Student: The target is the probable Fe(2+)-trafficking protein from Granulicella: MDHMVFCTKYKAEMKGLPEPPFDSEFGQKIYKNVSEKAWGEWVERQKMLLNEYRLQPWTREAQEFLVEQMNEFFFGEGGALPKEYVAPK

The starting nanobody is: DVQLQESGGGLVQAGGSLRLSCAASGSISSIDSAGWWRQAPGKEREFVARINILRIEELADSVKGRFTISIDSAENTLALQMNRLKPEDTAVYYCFARGKREYWGQGTQVTVSS

Folding the sequences together gives this model.
Amino acid sequence: MDHMVFCTKYKAEMKGLPEPPFDSEFGQKIYKNVSEKAWGEWVERQKMLLNEYRLQPWTREAQEFLVEQMNEFFFGEGGALPKEYVAPK
Amino acid sequence: DVQLQESGGGLVQAGGSLRLSCAASGSISSIDSAGWWRQAPGKEREFVARINILRIEELADSVKGRFTISIDSAENTLALQMNRLKPEDTAVYYCFARGKREYWGQGTQVTVSS
């Protein structure tokens, strides 16, 4: 049975991911709220970020940046970050 | 601190497969990424594969399509599935983790006979 979600990016009920993309509260948020289609688009944007900005995702700082970018991409214009992940002022 | 323990090395014929595991213990919640390096006799240690907590991964060109890296969070283990092994894959394979500092395992020998 397909996992169905109301995708916050497309504002529609759509096929979601078959499992959380990674083990965290944010990974669970994506699993519950992001369609497989939207995730695929993020994967392409992630490739762009890694390549164009020469981003090295092997440090905590780089990973926190990517989480921030995912949040903006899926859930809004940056101002709608999850409470547990708040960008520094 | 983090402690890393590799297992799964051994002798295998060319074309065969091995699965390496790296068990992590200690303050493992501080680890941001982990991977595998290898060192063949007379050569410098070289990168093989790495993966982070967002499941972003990189594999060296020489192993792409043959090796797969994965994390088992329930068992706190890192795995390297090595398929279609070649004699040039013969090396000591080291588990590596990065957090506040870098951690290394003691290595496990992989020998691929022709």

All structures and binding effects here are model predictions, so experiments might show something different.

Describe the change in predicted affinity from Ser30Asp + Arg55Gly + Glu57Ile in the binder. The Ser30 backbone hydrogen-bonds to target Arg60, Arg55 rests on target Phe22 and forms a salt bridge with target Asp23, and Glu57 grazes target Trp58.

Tutor: Predicted affinity falls, and no reliable pose emerges. Glycine can supply neither arginine's charge nor its packing, which may contribute. The starting nanobody remains our template, the design that receives new substitutions.

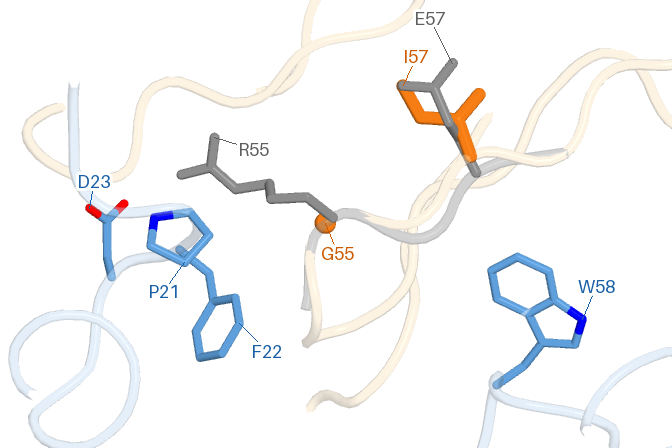
Arg55Gly + Glu57Ile overlaid on the template's pose, with old side chains gray, new ones orange, and target Phe22, Asp23 and Trp58 blue. Dashes in these pictures mark polar contacts in a single prediction; the discussion ignores those that don't recur across predictions.

Student: Is Asn52Leu + Arg55Tyr neutral for binding? Asn52, in CDR2 like Arg55, hydrogen-bonds to the target's Pro57 backbone and touches its Trp58 and Gln63.

Tutor: No, it's predicted to be very detrimental, with the binder's placement uncertain. Leucine's side chain cannot hydrogen-bond and tyrosine has no positive charge, so both polar links are probably lost.

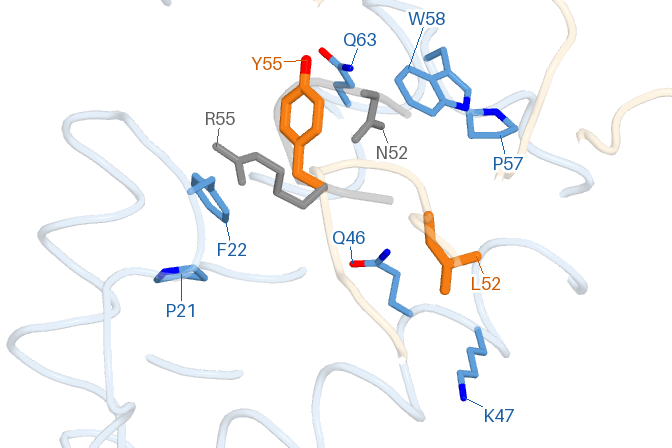
Asn52Leu + Arg55Tyr with target Phe22, Pro57, Trp58 and Gln63.

Student: What happens to binding with Asp32Ser + Ser33Phe + Leu54Phe? In CDR1, Asp32 forms a salt bridge with target Arg60, and Ser33 hydrogen-bonds to the target's Trp58 backbone. Leu54 nestles among target Phe22, Gln63, Leu66, Val67 and Met70.

Tutor: Binding probably deteriorates sharply. The new contacts are unresolved, but serine gives up the charge, and the phenylalanines may crowd places suited to smaller residues.

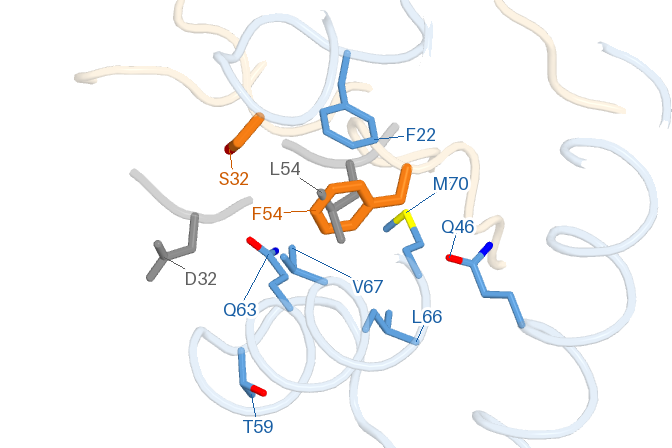
Asp32Ser + Leu54Phe with target Phe22, Gln63, Leu66 and Val67.

Student: Quick check on Asp32Tyr + Arg55Tyr + Arg101Gly: gain, loss, or wash? Asp32 and Arg55 make the salt bridges, while Arg101 in CDR3 has no steady contact.

Tutor: A predicted wash, in a different pose. Tyr32 lies against target Pro21, Phe22, Trp39 and Val43, hydrogen-bonding to Trp39. Tyr55 meets target Trp58 and Thr59, bonding to the former's backbone. These contacts may offset the lost bridges. The template stays.

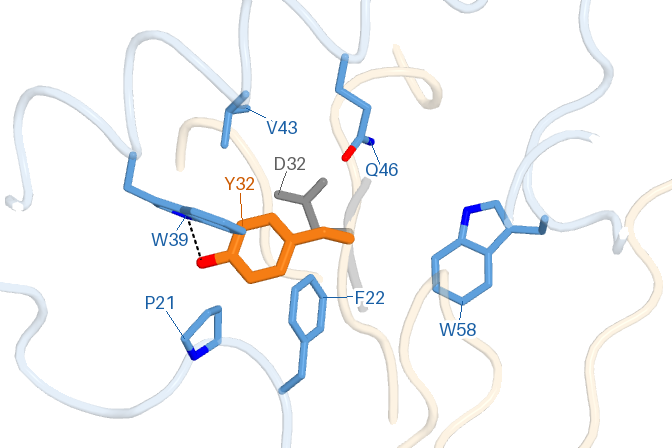
Asp32Tyr near target Pro21, Phe22, Trp39 and Val43, with the template overlaid on the new pose.

Student: What would you expect from Arg55Val + Glu58Val? Arg55 pairs with target Asp23, and binder Glu58 leans on target Trp58.

Tutor: Expect weaker binding, with no dependable pose. Short, uncharged valines probably cannot reach what the longer side chains touch.

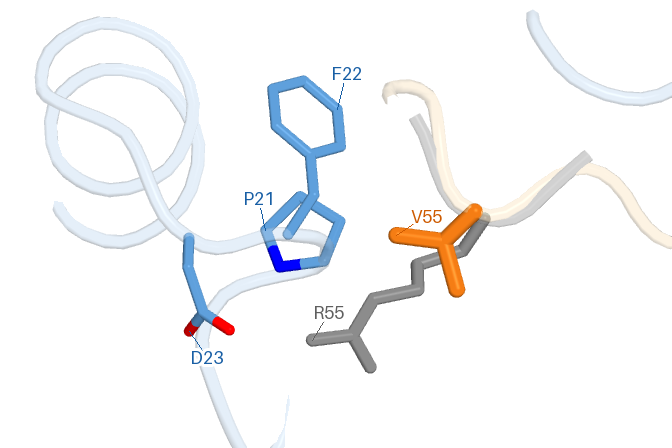
Arg55Val on the template's pose, beside target Pro21, Phe22 and Asp23.

Student: Does Arg50Tyr + Ile51Asn weaken or strengthen the association? Arg50 lies against target Trp58, which Ile51 only brushes.

Tutor: It weakens it greatly in the prediction, leaving the geometry unclear. Arginine's flat, charged tip suits a tryptophan ring and may be missed, while a polar residue at 51 could unsettle the binder's own packing.

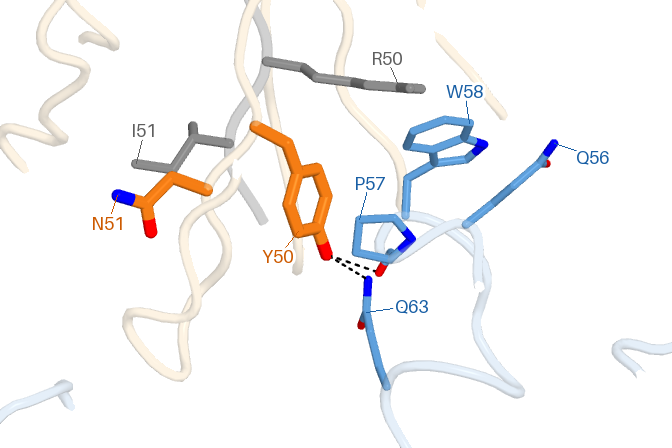
Arg50Tyr + Ile51Asn with target Gln56, Pro57 and Trp58.

Student: How does predicted affinity change with Asp32Glu + Ile56Phe? Asp32 pairs with target Arg60, and Ile56 touches target Gln46 and Pro57.

Tutor: Predicted affinity falls, without a trustworthy pose. Glutamate keeps the charge, but its extra length may misalign the salt bridge. The phenylalanine's own effect can't be separated here.

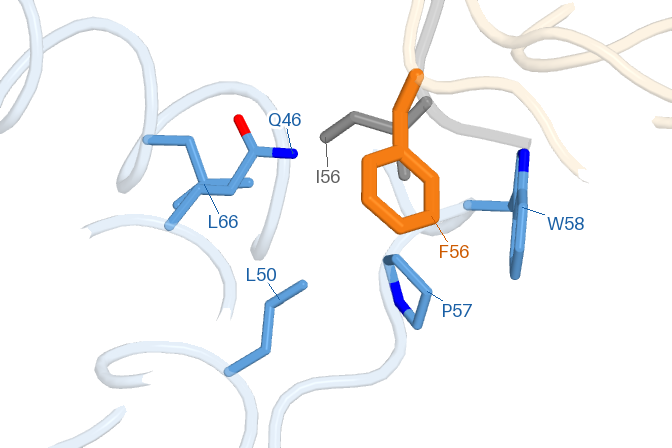
Ile56Phe with target Gln46, Leu50, Pro57, Trp58 and Leu66.

Student: Is Ser30Asp + Ile56Tyr a neutral change? Ser30 reaches target Arg60 through its backbone, and Ile56 sits by target Gln46 and Pro57.

Tutor: No, it's modelled as detrimental, and the contacts are uncertain. Burying tyrosine's hydroxyl could be costly, or the added charge could disturb CDR1.

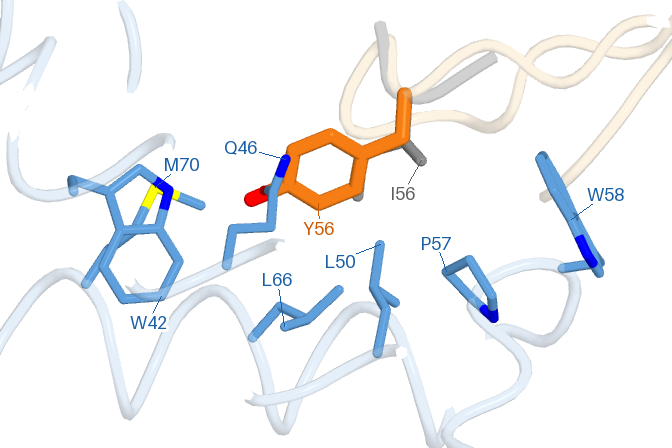
Ile56Tyr on the template's pose, among target Gln46, Leu50, Pro57 and Leu66.

Student: What happens when the binder carries Ser33Ala + Arg55Tyr + Arg101Gly? Ser33 bonds to the target's Trp58 backbone, Arg55 pairs with its Asp23, and Arg101 has no lasting partner.

Tutor: Binding probably deteriorates badly, and no clear pose appears. The last two substitutions are tolerated alongside Asp32Tyr, so that alternative pose may need Tyr32, or Ser33's hydroxyl may matter.

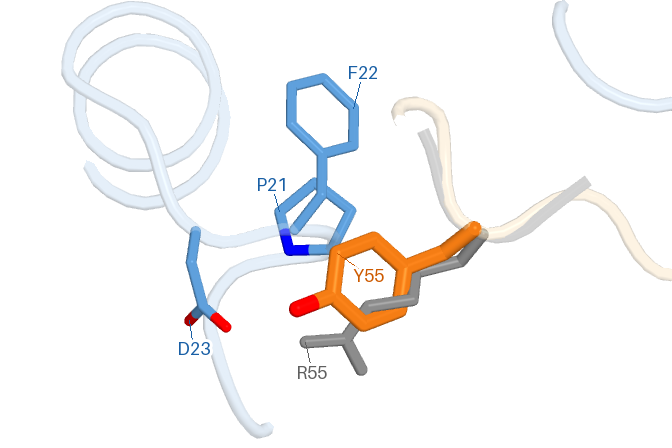
Arg55Tyr on the template's pose, beside target Pro21, Phe22 and Asp23.

Student: Gain, loss, or wash for Ile53Val + Leu54Asn + Arg55Gln? Ile53 touches target Gln63, while Leu54 and Arg55 both contact target Phe22.

Tutor: A large predicted loss, with no settled placement. Asparagine probably suits Leu54's greasy surroundings poorly, and glutamine cannot keep the salt bridge.

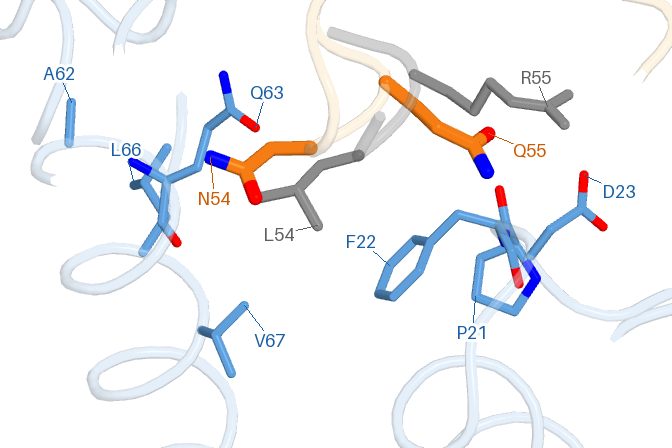
Leu54Asn + Arg55Gln on the template's pose, with target Phe22, Asp23, Gln63 and Val67.

Student: What would you expect from Ser29Pro + Arg50Met + Ile51Val? Ser29 skims target Arg60, while Arg50 and, faintly, Ile51 touch target Trp58.

Tutor: Expect much weaker binding. The pose is unresolved, but methionine removes a positive charge beside the tryptophan, and proline may distort CDR1.

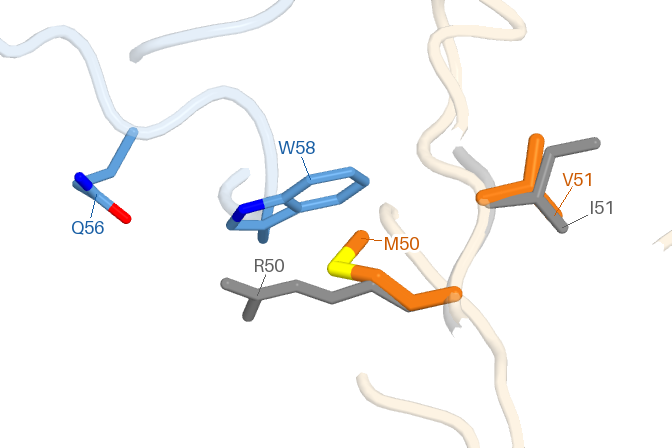
Arg50Met + Ile51Val on the template's pose, near target Gln56 and Trp58.

Student: Does Asp32Gln + Arg50Met weaken or strengthen binding? The original residues engage target Arg60 and Trp58, respectively.

Tutor: It's predicted to weaken it, with no convincing arrangement. Both replacements are uncharged, so the salt bridge and any attraction between cation and ring would presumably go.

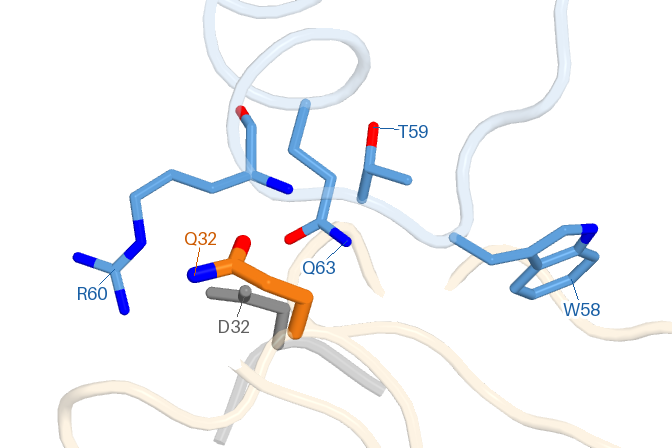
Asp32Gln on the template's pose, near target Arg60 and Gln63.

Student: Describe the predicted effect of Ile51Phe + Asn52Trp + Leu54His. Ile51 grazes the target's Trp58, Asn52 bonds to its Pro57 backbone, and Leu54 occupies the patch around its Phe22 and Val67.

Tutor: Predicted affinity falls steeply, and contacts can't be assigned. Tryptophan may be too bulky for asparagine's place, and histidine too polar for leucine's.

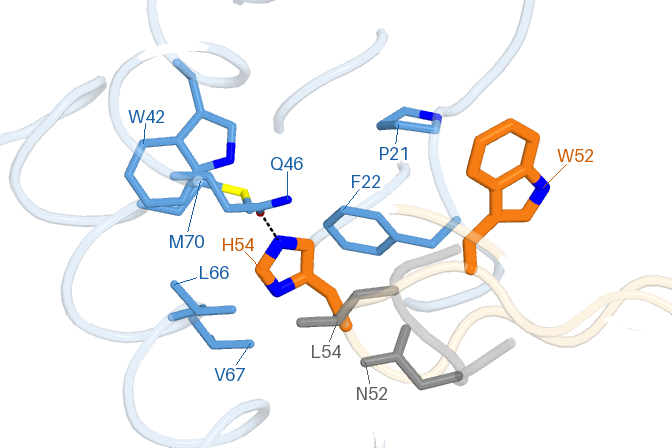
Asn52Trp + Leu54His with target Phe22, Gln46, Leu66 and Val67.

Student: Is Arg50Val + Ile51Met + Glu57Val neutral? Arg50 rests on target Trp58, which the others merely brush.

Tutor: No, it's computed to be detrimental, with the pose in doubt. Valine probably cannot cover the tryptophan as arginine does, although the other substitutions may contribute.

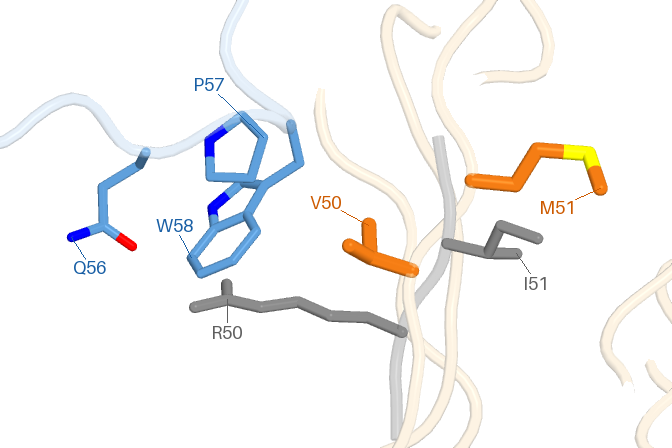
Arg50Val + Ile51Met with target Gln56, Pro57 and Trp58.

Student: What happens with Arg50Ser + Asn52Ile + Glu58Pro? All the original residues contact target Trp58, and Asn52 also bonds to the neighbouring target backbone.

Tutor: Binding probably deteriorates severely. No firm pose supports an explanation, but these substitutions likely dismantle the tryptophan's cradle, and proline may strain the binder's backbone.

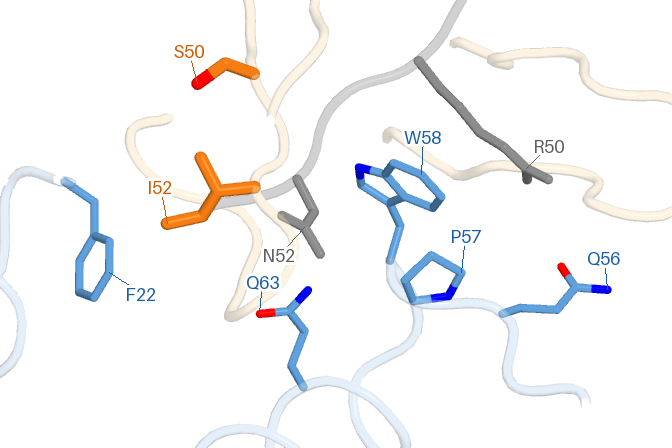
Arg50Ser + Asn52Ile with target Pro57, Trp58 and Gln63.

Student: Gain, loss, or wash for Ile31Phe + Ile53Trp + Ile56Phe? Ile31 has no steady contact, Ile53 touches target Gln63, and Ile56 meets target Gln46 and Pro57.

Tutor: A predicted gain, and this design becomes the template. Trp53 hydrogen-bonds to target Gln63 and lies against target Phe22, Val67 and Tyr85. Phe56 keeps isoleucine's partners and adds target Leu50, Trp58 and Leu66, while Phe31 just grazes target Pro88.

Some packing is lost: Asp32 against target Arg60, Asn52 against target Gln63, and Leu54 against target Met70. The larger rings probably repay that by covering more hydrophobic surface, though no substitution can be credited alone.

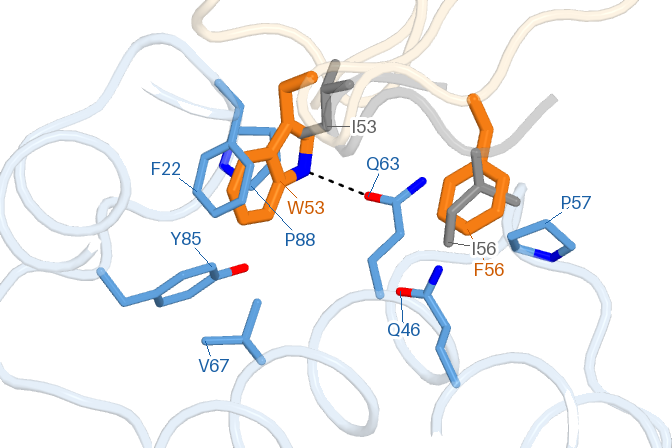
Ile53Trp + Ile56Phe with target Phe22, Gln46, Pro57, Gln63, Val67 and Tyr85.

Student: What would you expect from Ser29Thr + Arg98Lys? In this template Ser29 lightly touches target Asp23, and Arg98 in CDR3 has no stable contact.

Tutor: Expect stronger binding, probably, so both join the template. Neither new residue holds a target contact. Elsewhere, Asp32 regains its packing against target Arg60, and Arg55 adds a hydrogen bond to the target's Pro21 backbone. The benefit may come indirectly, through loop positioning.

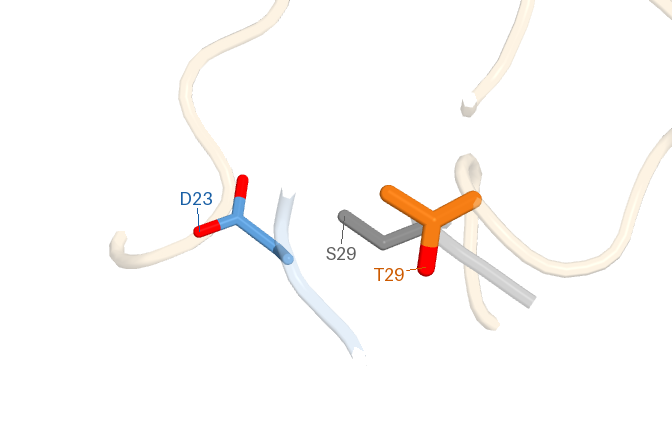
Ser29Thr with target Asp23.

Student: Does Ile28Leu + Arg55Tyr + Glu57Ile weaken or strengthen the association? Ile28 lacks a steady partner, Arg55 engages target Pro21, Phe22 and Asp23, and Glu57 skims target Trp58.

Tutor: It weakens it greatly in the model, so the template stands. Tyr55 still rests on target Phe22 but loses the salt bridge and hydrogen bond, the likeliest cause. Leu28 and Ile57 remain as peripheral as their predecessors, and binder Ser33 loses its packing against target Trp58.

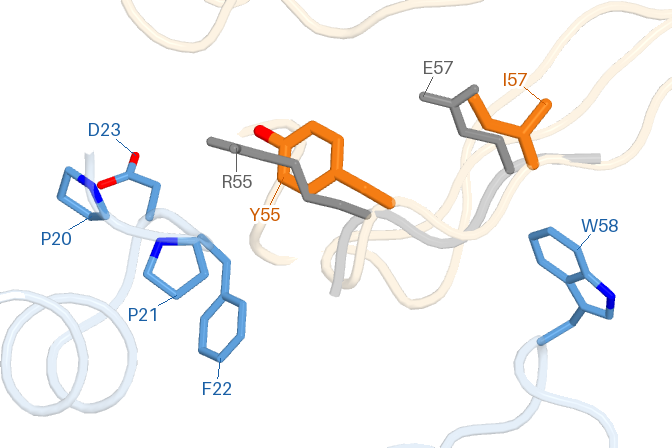
Arg55Tyr + Glu57Ile with target Pro21, Phe22, Asp23 and Trp58.

Student: Describe the change in predicted affinity from Ala34Val + Ile51Thr + Glu57Thr. Ala34 makes no lasting contact, and the others only brush target Trp58.

Tutor: Predicted affinity rises, and all three are kept. Val34 has no steady partner either, and the threonines still only graze target Trp58. Binder Trp53 gains contact with target Ser24, while Leu54 loses target Leu66. These small shifts don't clearly explain the gain.

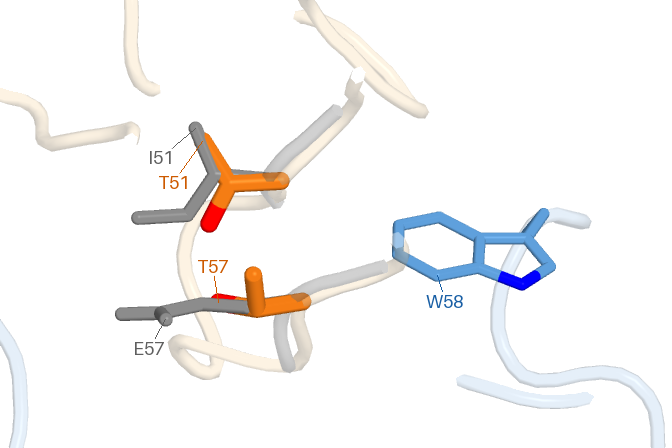
Ile51Thr + Glu57Thr with target Trp58.

Student: Which design is best overall?

Tutor: This last one, carrying Ser29Thr + Ile31Phe + Ala34Val + Ile51Thr + Ile53Trp + Ile56Phe + Glu57Thr + Arg98Lys. Its predicted binding is far better than the starting nanobody's, with moderate confidence in the interface.

Its sequence is: DVQLQESGGGLVQAGGSLRLSCAASGSITSFDSVGWWRQAPGKEREFVARTNWLRFTELADSVKGRFTISIDSAENTLALQMNRLKPEDTAVYYCFAKGKREYWGQGTQVTVSS

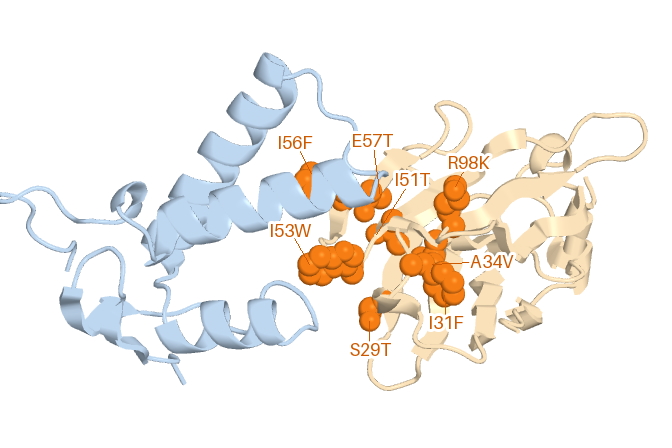
The final complex, with the target pale blue, the binder pale orange, and side chains that differ from the start as orange spheres.

Student: What does this target want from a binder?

Tutor: The predictions favor a hydrophobic CDR2 centre flanked by salt bridges. Binder Trp53 covers target Phe22, Ser24 and Val67 while hydrogen-bonding to target Gln63, with aliphatic Leu54 alongside. Phe56 sets a nonpolar ring among target Gln46, Leu50, Pro57, Trp58 and Leu66.

Around that centre, they favor positive Arg55 for the target's Pro21 to Asp23 loop, and short, negative Asp32 for its Arg60. The binder's Ser30 backbone and framework Ser73 add hydrogen bonds to target Arg60 and Asp23, respectively. Small, polar Asn52 bonds to the target's Pro57 backbone and joins binder Ser33, Arg50 and Glu58 around target Trp58.

They argue against removing the charges at binder positions 32, 50 and 55, making 52 greasy or bulky, or making 54 polar. Because the substitutions all come in groups, each preference is an inference, but together they favor adding aromatic surface at 53 and 56 while preserving the surrounding polar contacts.